# Designing a minibinder against phosphopantetheine adenylyltransferase

The target was phosphopantetheine adenylyltransferase from Winkia.

Target sequence: MSTAVYPGSFDPPTLGHTNLVRRAAPLFDHLYVAIAHNTAKKSLFSTDERVELFAQAVADIPNVSVISTSGLIVHTAEQLGAEVLIKGVRGMVDVENEVTQARLNKEIGGIETLLLPSEARYTCVSSSAVKEIASFGGDFSSLVPENVYKKMKQLEETWPTRK

Starting binder sequence: MKLYELEEIVEFEEDGDYYVKEAKFKNGSSLVIEKFENGEYALSFVTDDDVNILIKSKDKEKVEKYLKIVYEEMKFEDEIFKEFKKLIN

Folding the sequences together gives this model.
Amino acid sequence: MSTAVYPGSFDPPTLGHTNLVRRAAPLFDHLYVAIAHNTAKKSLFSTDERVELFAQAVADIPNVSVISTSGLIVHTAEQLGAEVLIKGVRGMVDVENEVTQARLNKEIGGIETLLLPSEARYTCVSSSAVKEIASFGGDFSSLVPENVYKKMKQLEETWPTRK
Amino acid sequence: MKLYELEEIVEFEEDGDYYVKEAKFKNGSSLVIEKFENGEYALSFVTDDDVNILIKSKDKEKVEKYLKIVYEEMKFEDEIFKEFKKLIN
Repeated sequence: MSTAVYPGSFDPPTLGHTNLVRRAAPLFDHLYVAIAHNTAKKSLFSTDERVELFAQAVADIPNVSVISTSGLIVHTAEQLGAEVLIKGVRGMVDVENEVTQARLNKEIGGIETLLLPSEARYTCVSSSAVKEIASFGGDFSSLVPENVYKKMKQLEETWPTRK
Repeated sequence: MKLYELEEIVEFEEDGDYYVKEAKFKNGSSLVIEKFENGEYALSFVTDDDVNILIKSKDKEKVEKYLKIVYEEMKFEDEIFKEFKKLIN
């Protein structure tokens, strides 16, 4: 029985993230999306909000669970019986950092990481890109799941759109 | 240029209850130590979309020591791997 973990901040979840989940889920008996605790960087959504948003967006996939983690991803993976971490890469910049993270996680907890290339249509889709477009009042509706779009529009009054 | 060339180290502490130390790299990633509300310190490798916690401890000195170890390992791999490659080619 094979289990994998897809860790990330997912702030907000994007169509790039959900597309990767849809492609990865058939490869394993179970796939966990593990949402990282907030960093010193200001987050758009709380950890609980991100879990709910992602879970709703992939609710149609029966072997996917969305969880949060406040500790080391290698320990979370061990507790879940996961054999591997799954990460997406959109381009060469991602590869450099993902290889570094994979090496650190292997050293810390012995877990291997598989890297899945994004589909071409999602190459420019990232949480940072979504937030940047939103901050300028641009249309990000095609970059995120519908529930994420609605939630971000609800924040418009408090949106840090001025910069 | 090196993959993890240090651009800046920023350290901030306010009222003793808030602490952040960030070693920022030119490629936009960073190593970050932050204090959580429960008194634990975490060292994380942070990228544009991801946070990877490497160690958590209430012992700040332990976490800072680990930051130095991880940074030297990242820097070491760049330089030592290049030197070994020269020797075996």

All structures, and every verdict on whether a mutation strengthened, weakened or preserved binding, were computed rather than measured.

## Strand 5 and the target's loops

The starting binder served as the first template. For the variant with V to I at position 51 and K to V at position 56, predicted binding deteriorated. Binder V51 had rested against target T39, whereas the larger isoleucine met target N38, A40 and K41. Position 56 touched target L72 with either side chain. Nearby, binder D49 lost its backbone hydrogen bond with target S9, suggesting a local shift that could not be assigned to either mutation alone. The template was kept.

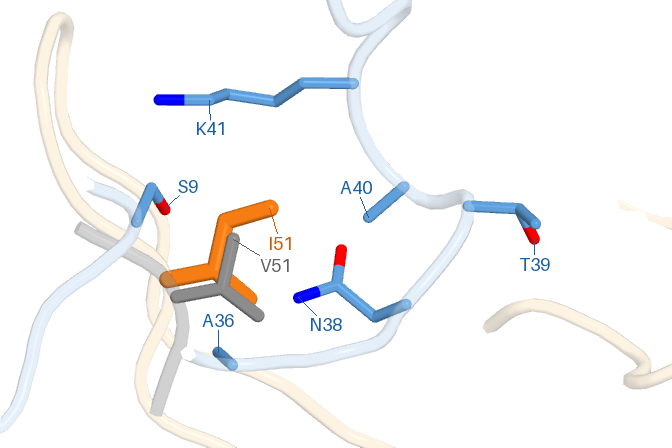
V to I at binder position 51 is shown near target N38, T39, A40 and K41, with the old side chain gray, the new one orange and target residues blue. Only one of the repeated predictions is pictured each time, with dashes for its possible hydrogen bonds; a bond that most other predictions lack is treated as absent in the text.

The mutation I to E at position 53 greatly boosted predicted affinity. Glutamate lay against target G71 and L72 just as isoleucine had, so its own contacts did not explain the gain. Elsewhere, binder helix 1 engaged a target helix more fully, with binder Y66, I69 and E73 meeting target I108, E107 and L104, respectively. A polar side chain may have suited the surroundings better and let the binder settle differently. This variant became the template.

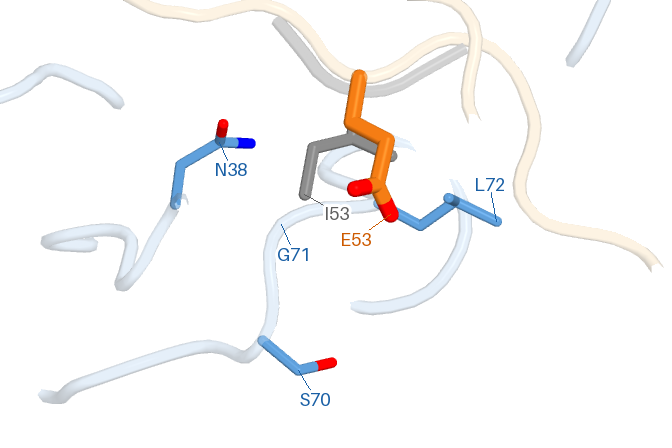
I to E at binder position 53 is shown with target N38, S70, G71 and L72.

## The rim of the sheet and helix 2

With S to A at position 29 and I to L at position 55, the complex was predicted to be about as stable as before. Binder position 29, on strand 3, only grazed target N97 before and after, and position 55, on strand 5, similarly brushed target L72. Conservative changes at such marginal contacts plausibly mattered little, although binder F45 picked up a contact with target T100. The template did not change.

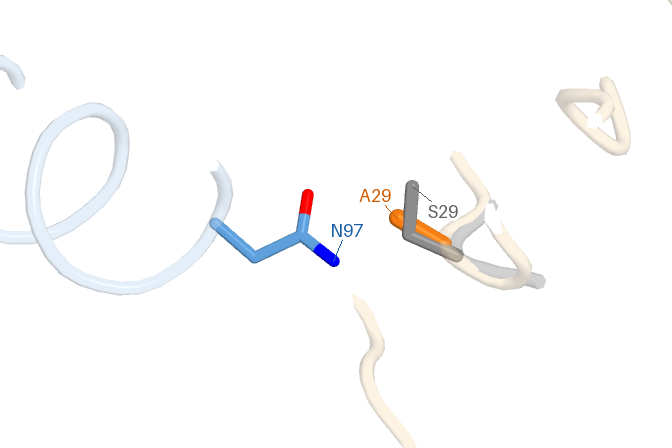
S to A at binder position 29 is shown beside target N97.

For the variant with S to A at position 29 and D to E at position 78, predicted affinity rose relative to the template. Binder A29 again only skimmed target N97, and position 78, on helix 2, had no lasting target contact with either side chain. Binder F45 gained packing against target T100 and L104. Glutamate generally favors helices more than aspartate, so an indirect effect was possible, but neither mutation was tested alone. Both were carried forward in the new template.

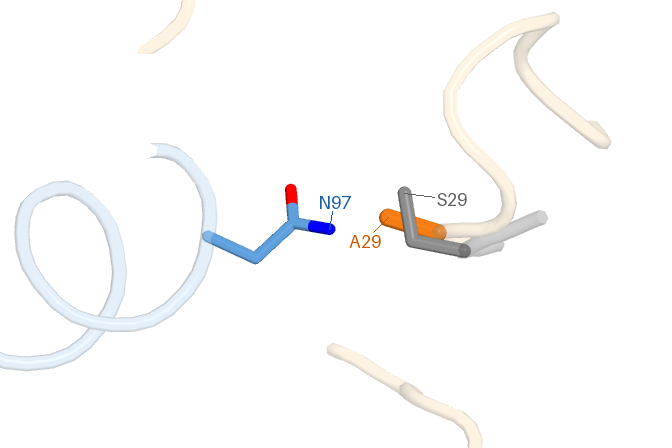
S to A at binder position 29 is shown with target N97 in this variant.

For the variant with I to V at position 88, binding probably persisted about unchanged in the prediction. Neither side chain on binder helix 2 made a steady contact with the target, and trimming a methyl group there left the interface contacts as they were. The mutation was not adopted.

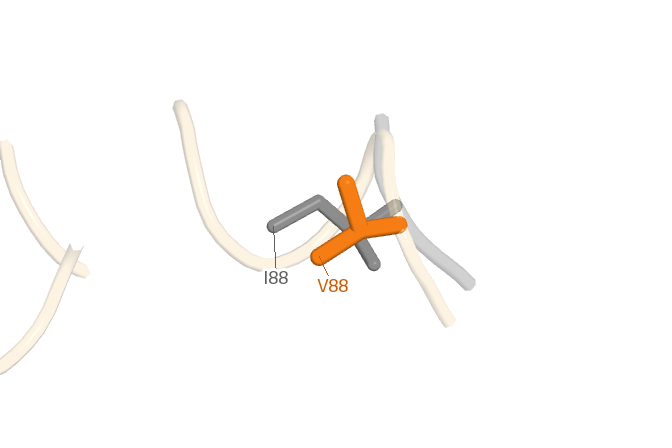
I to V at binder position 88 is shown, with no target residue near enough to draw.

## Strand 5 beside target N38 and G71

The mutation E to Y at position 53 severely compromised predicted affinity. In the current template, binder E53 hydrogen-bonded to target N38 and lay against target G71. Tyrosine gave up these contacts for packing against target L72, while binder Y66 and I69 lost their hold on target I108 and E107. Since isoleucine had also fared poorly here, the site seemed to prefer a flexible carboxylate to hydrophobic bulk. The template retained E53.

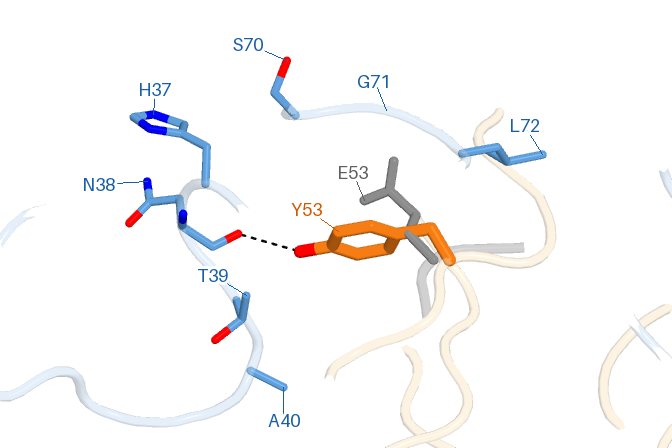
E to Y at binder position 53 is shown among target residues including N38, G71 and L72.

## Strand 1 and helix 2, behind the interface

Once the binder acquired V to L at position 10 and I to V at position 88, the complex was expected to be far less stable. Neither position held a steady target contact before or after, yet binder V32 lost contact with target A40, and binder F45 with target L104. Because the mutation at position 88 had been neutral alone, suspicion fell on the leucine in strand 1, or on the combination, perhaps through disturbed packing within the binder. The variant was set aside.

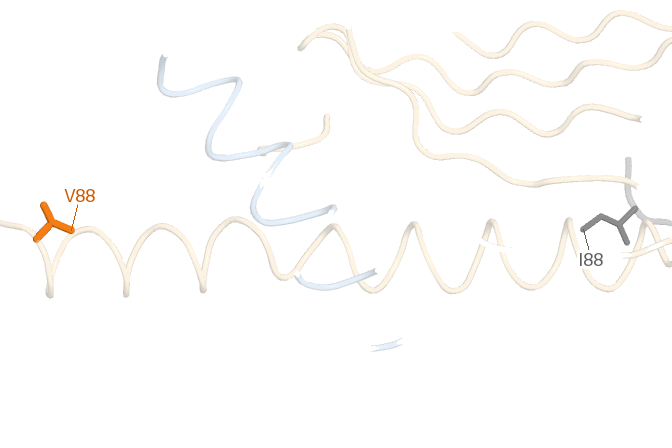
I to V at binder position 88 is shown with the old binder laid onto the new pose and no target residue close enough to draw.

For the variant with L to E at position 87, predicted affinity fell far below that of the template. This helix 2 position had no persistent target contact in either form. Even so, binder E34 lost its hydrogen bond to target T39 and its packing against target A40, and binder D48 lost its hydrogen bond to target S128. Replacing leucine with a charged residue may have unsettled the fold supporting the interface. The template kept L87.

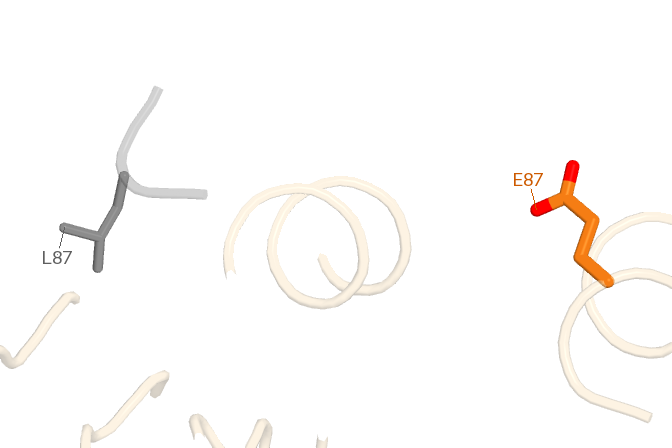
L to E at binder position 87 is shown with the old binder superimposed on the new pose and no target residue within drawing range.

## The N-terminal loop and the target helix

For the variant with Y to L at position 4 and Y to E at position 71, modelled binding deteriorated sharply. Binder Y4, in the N-terminal loop, had hydrogen-bonded to target N97 and T100 while leaning on T100. Leucine preserved the packing but had no hydroxyl to form those bonds. Binder position 71 made no regular target contact either way, so any effect there was presumably indirect. Neither mutation was kept.

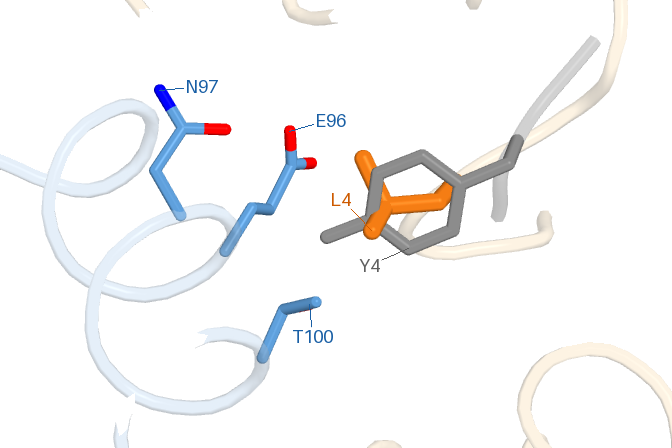
Y to L at binder position 4 is shown with target E96, N97 and T100.

Together, the mutations Y to D at position 4 and F to V at position 45 badly compromised predicted affinity. The short aspartate no longer engaged the target. On strand 4, the ring of binder F45 had spanned target N97, T100, Q101 and L104, whereas valine reached only Q101. Both mutations withdrew contact from the same target helix, which probably explained the loss, although their shares could not be separated. The template stood.

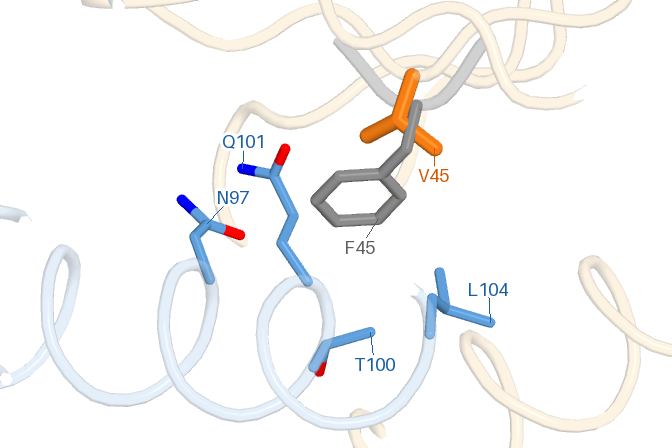
F to V at binder position 45 is shown with target N97, T100, Q101 and L104.

With Y to E at position 4 and V to I at position 51, the complex was computed to be much less stable. Glutamate, like aspartate, kept none of the tyrosine's contacts, and neighboring binder L3 came away from target E96. Binder V51 had nestled against target N38 and K41 in this template, but isoleucine only brushed target S9, A36 and N38. Either loosening could have contributed, and the variant was dropped.

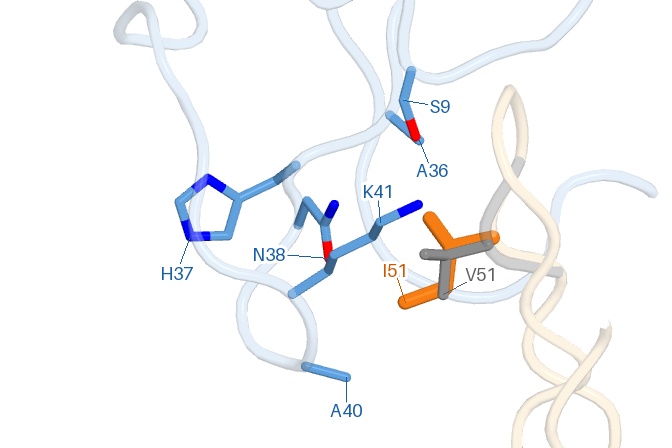
V to I at binder position 51 is shown near target S9, A36, N38 and K41.

## Along strand 5

For the variant with D to T at position 50 and E to Y at position 53, predicted affinity fell steeply relative to the template. Binder D50 had formed a salt bridge with target K87 and packed against target G8, while uncharged threonine made only glancing contacts. Binder Y53 touched target G71 and L72 but lacked the hydrogen bond to target N38. That tyrosine had already caused a large loss alone, so the cost of removing the salt bridge remained unknown. The template was retained.

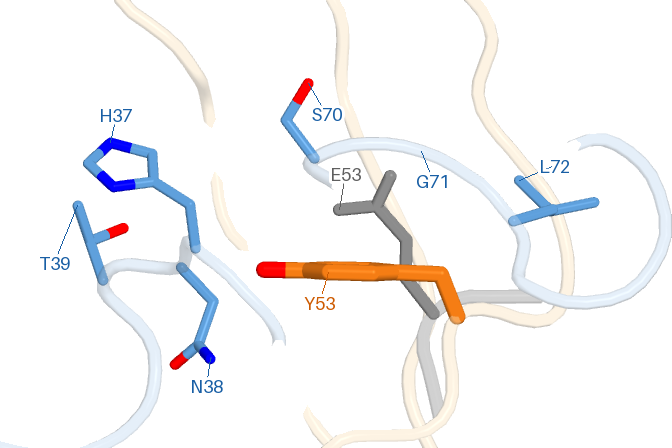
E to Y at binder position 53 is shown near target N38, S70, G71 and L72.

For the variant with N to Q at position 52 and L to I at position 54, binding was predicted to deteriorate greatly. Binder N52 had hydrogen-bonded to target N105, and binder L54 had sat against target L104 and I108. The variant could not be placed reliably on the target, leaving no new contacts to interpret. A longer amide or a side chain branched nearer the backbone might have spoiled a close fit. Neither mutation went forward.

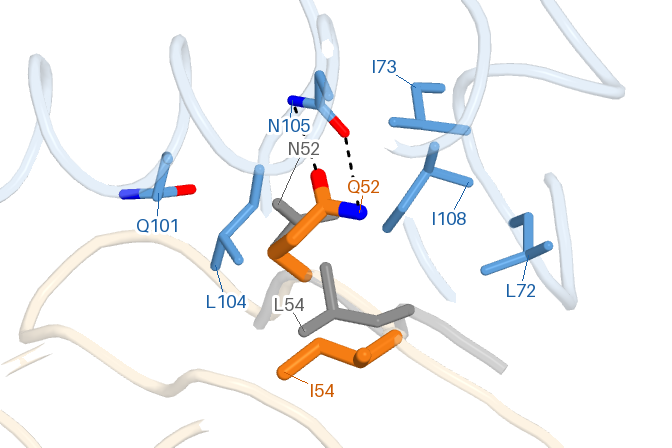
N to Q at binder position 52 and L to I at position 54 are shown near target Q101, L104, N105 and I108.

## The binder's loops

The single mutation Y to L at position 4 compromised predicted affinity. The hydrogen bonds to target N97 and T100 disappeared, and leucine merely grazed these residues and target E96. This isolated the value of the tyrosine, probably its combination of reach, ring surface and hydroxyl. The loss was milder than when Y to E at position 71 had accompanied it, suggesting that the latter had added damage. The template kept Y4.

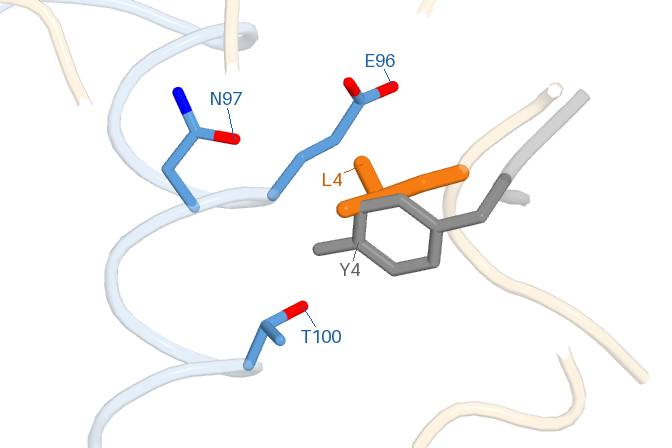
Y to L at binder position 4 is shown beside target E96, N97 and T100.

When the binder acquired E to Q at position 34 and D to Y at position 49, the complex was predicted to be less stable. On strand 3, binder Q34 still hydrogen-bonded to target T39 and touched target A40. In the loop, binder D49 had made a salt bridge with target R90 and a backbone hydrogen bond with target S9, despite sitting near the like-charged target D94. Tyrosine traded these for hydrogen bonds to target R90 and D94 and packing that extended to target S126. The lost interactions may have outweighed the new ones, though the mutation at position 34 also removed a negative charge. The template was unchanged.

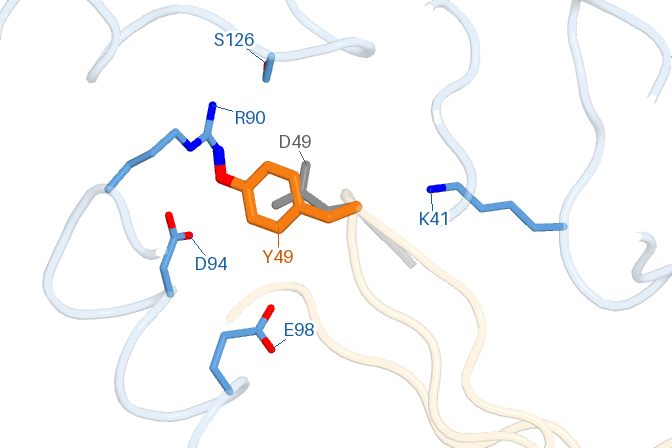
D to Y at binder position 49 is shown near target R90, D94 and S126.

## The interface as a whole

The best design carried S to A at position 29, I to E at position 53 and D to E at position 78. It was predicted to bind far better than the starting binder, with a confidently modelled interface.

Final binder sequence: MKLYELEEIVEFEEDGDYYVKEAKFKNGASLVIEKFENGEYALSFVTDDDVNELIKSKDKEKVEKYLKIVYEEMKFEEEIFKEFKKLIN

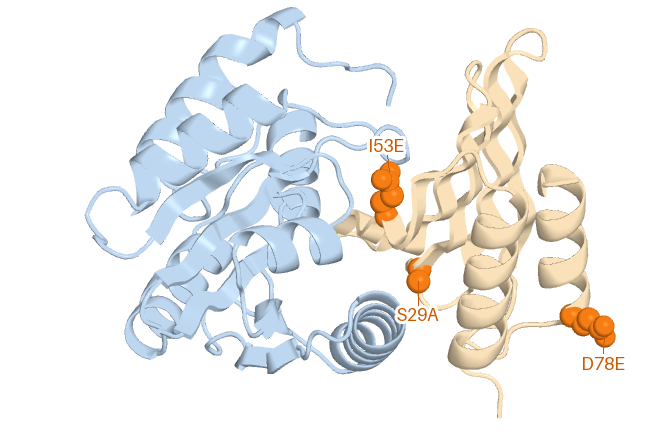
The whole final complex is shown with the target pale blue, the binder pale orange and the side chains that differ from the start as orange spheres.

The predictions most clearly favored glutamate at binder position 53, beside target N38 and G71, and tyrosine at binder position 4, hydrogen-bonded to target N97 and T100. The favored design also faced the target helix with an aromatic F45, a short amide at N52 and a hydrophobic L54. It kept a compact V51 against the target loop, and paired binder D49 and D50 with target R90 and K87. These further preferences were less certain, since each position was changed only alongside another. Likewise, binder A29 and E78 were favored as a pair.

The predictions argued against isoleucine or tyrosine at binder position 53, and against leucine or, less directly, acidic residues at position 4. They also discouraged treating positions outside the interface as free to change: a negative charge at binder position 87, and probably extra bulk at position 10, carried large penalties without any steady contact with the target.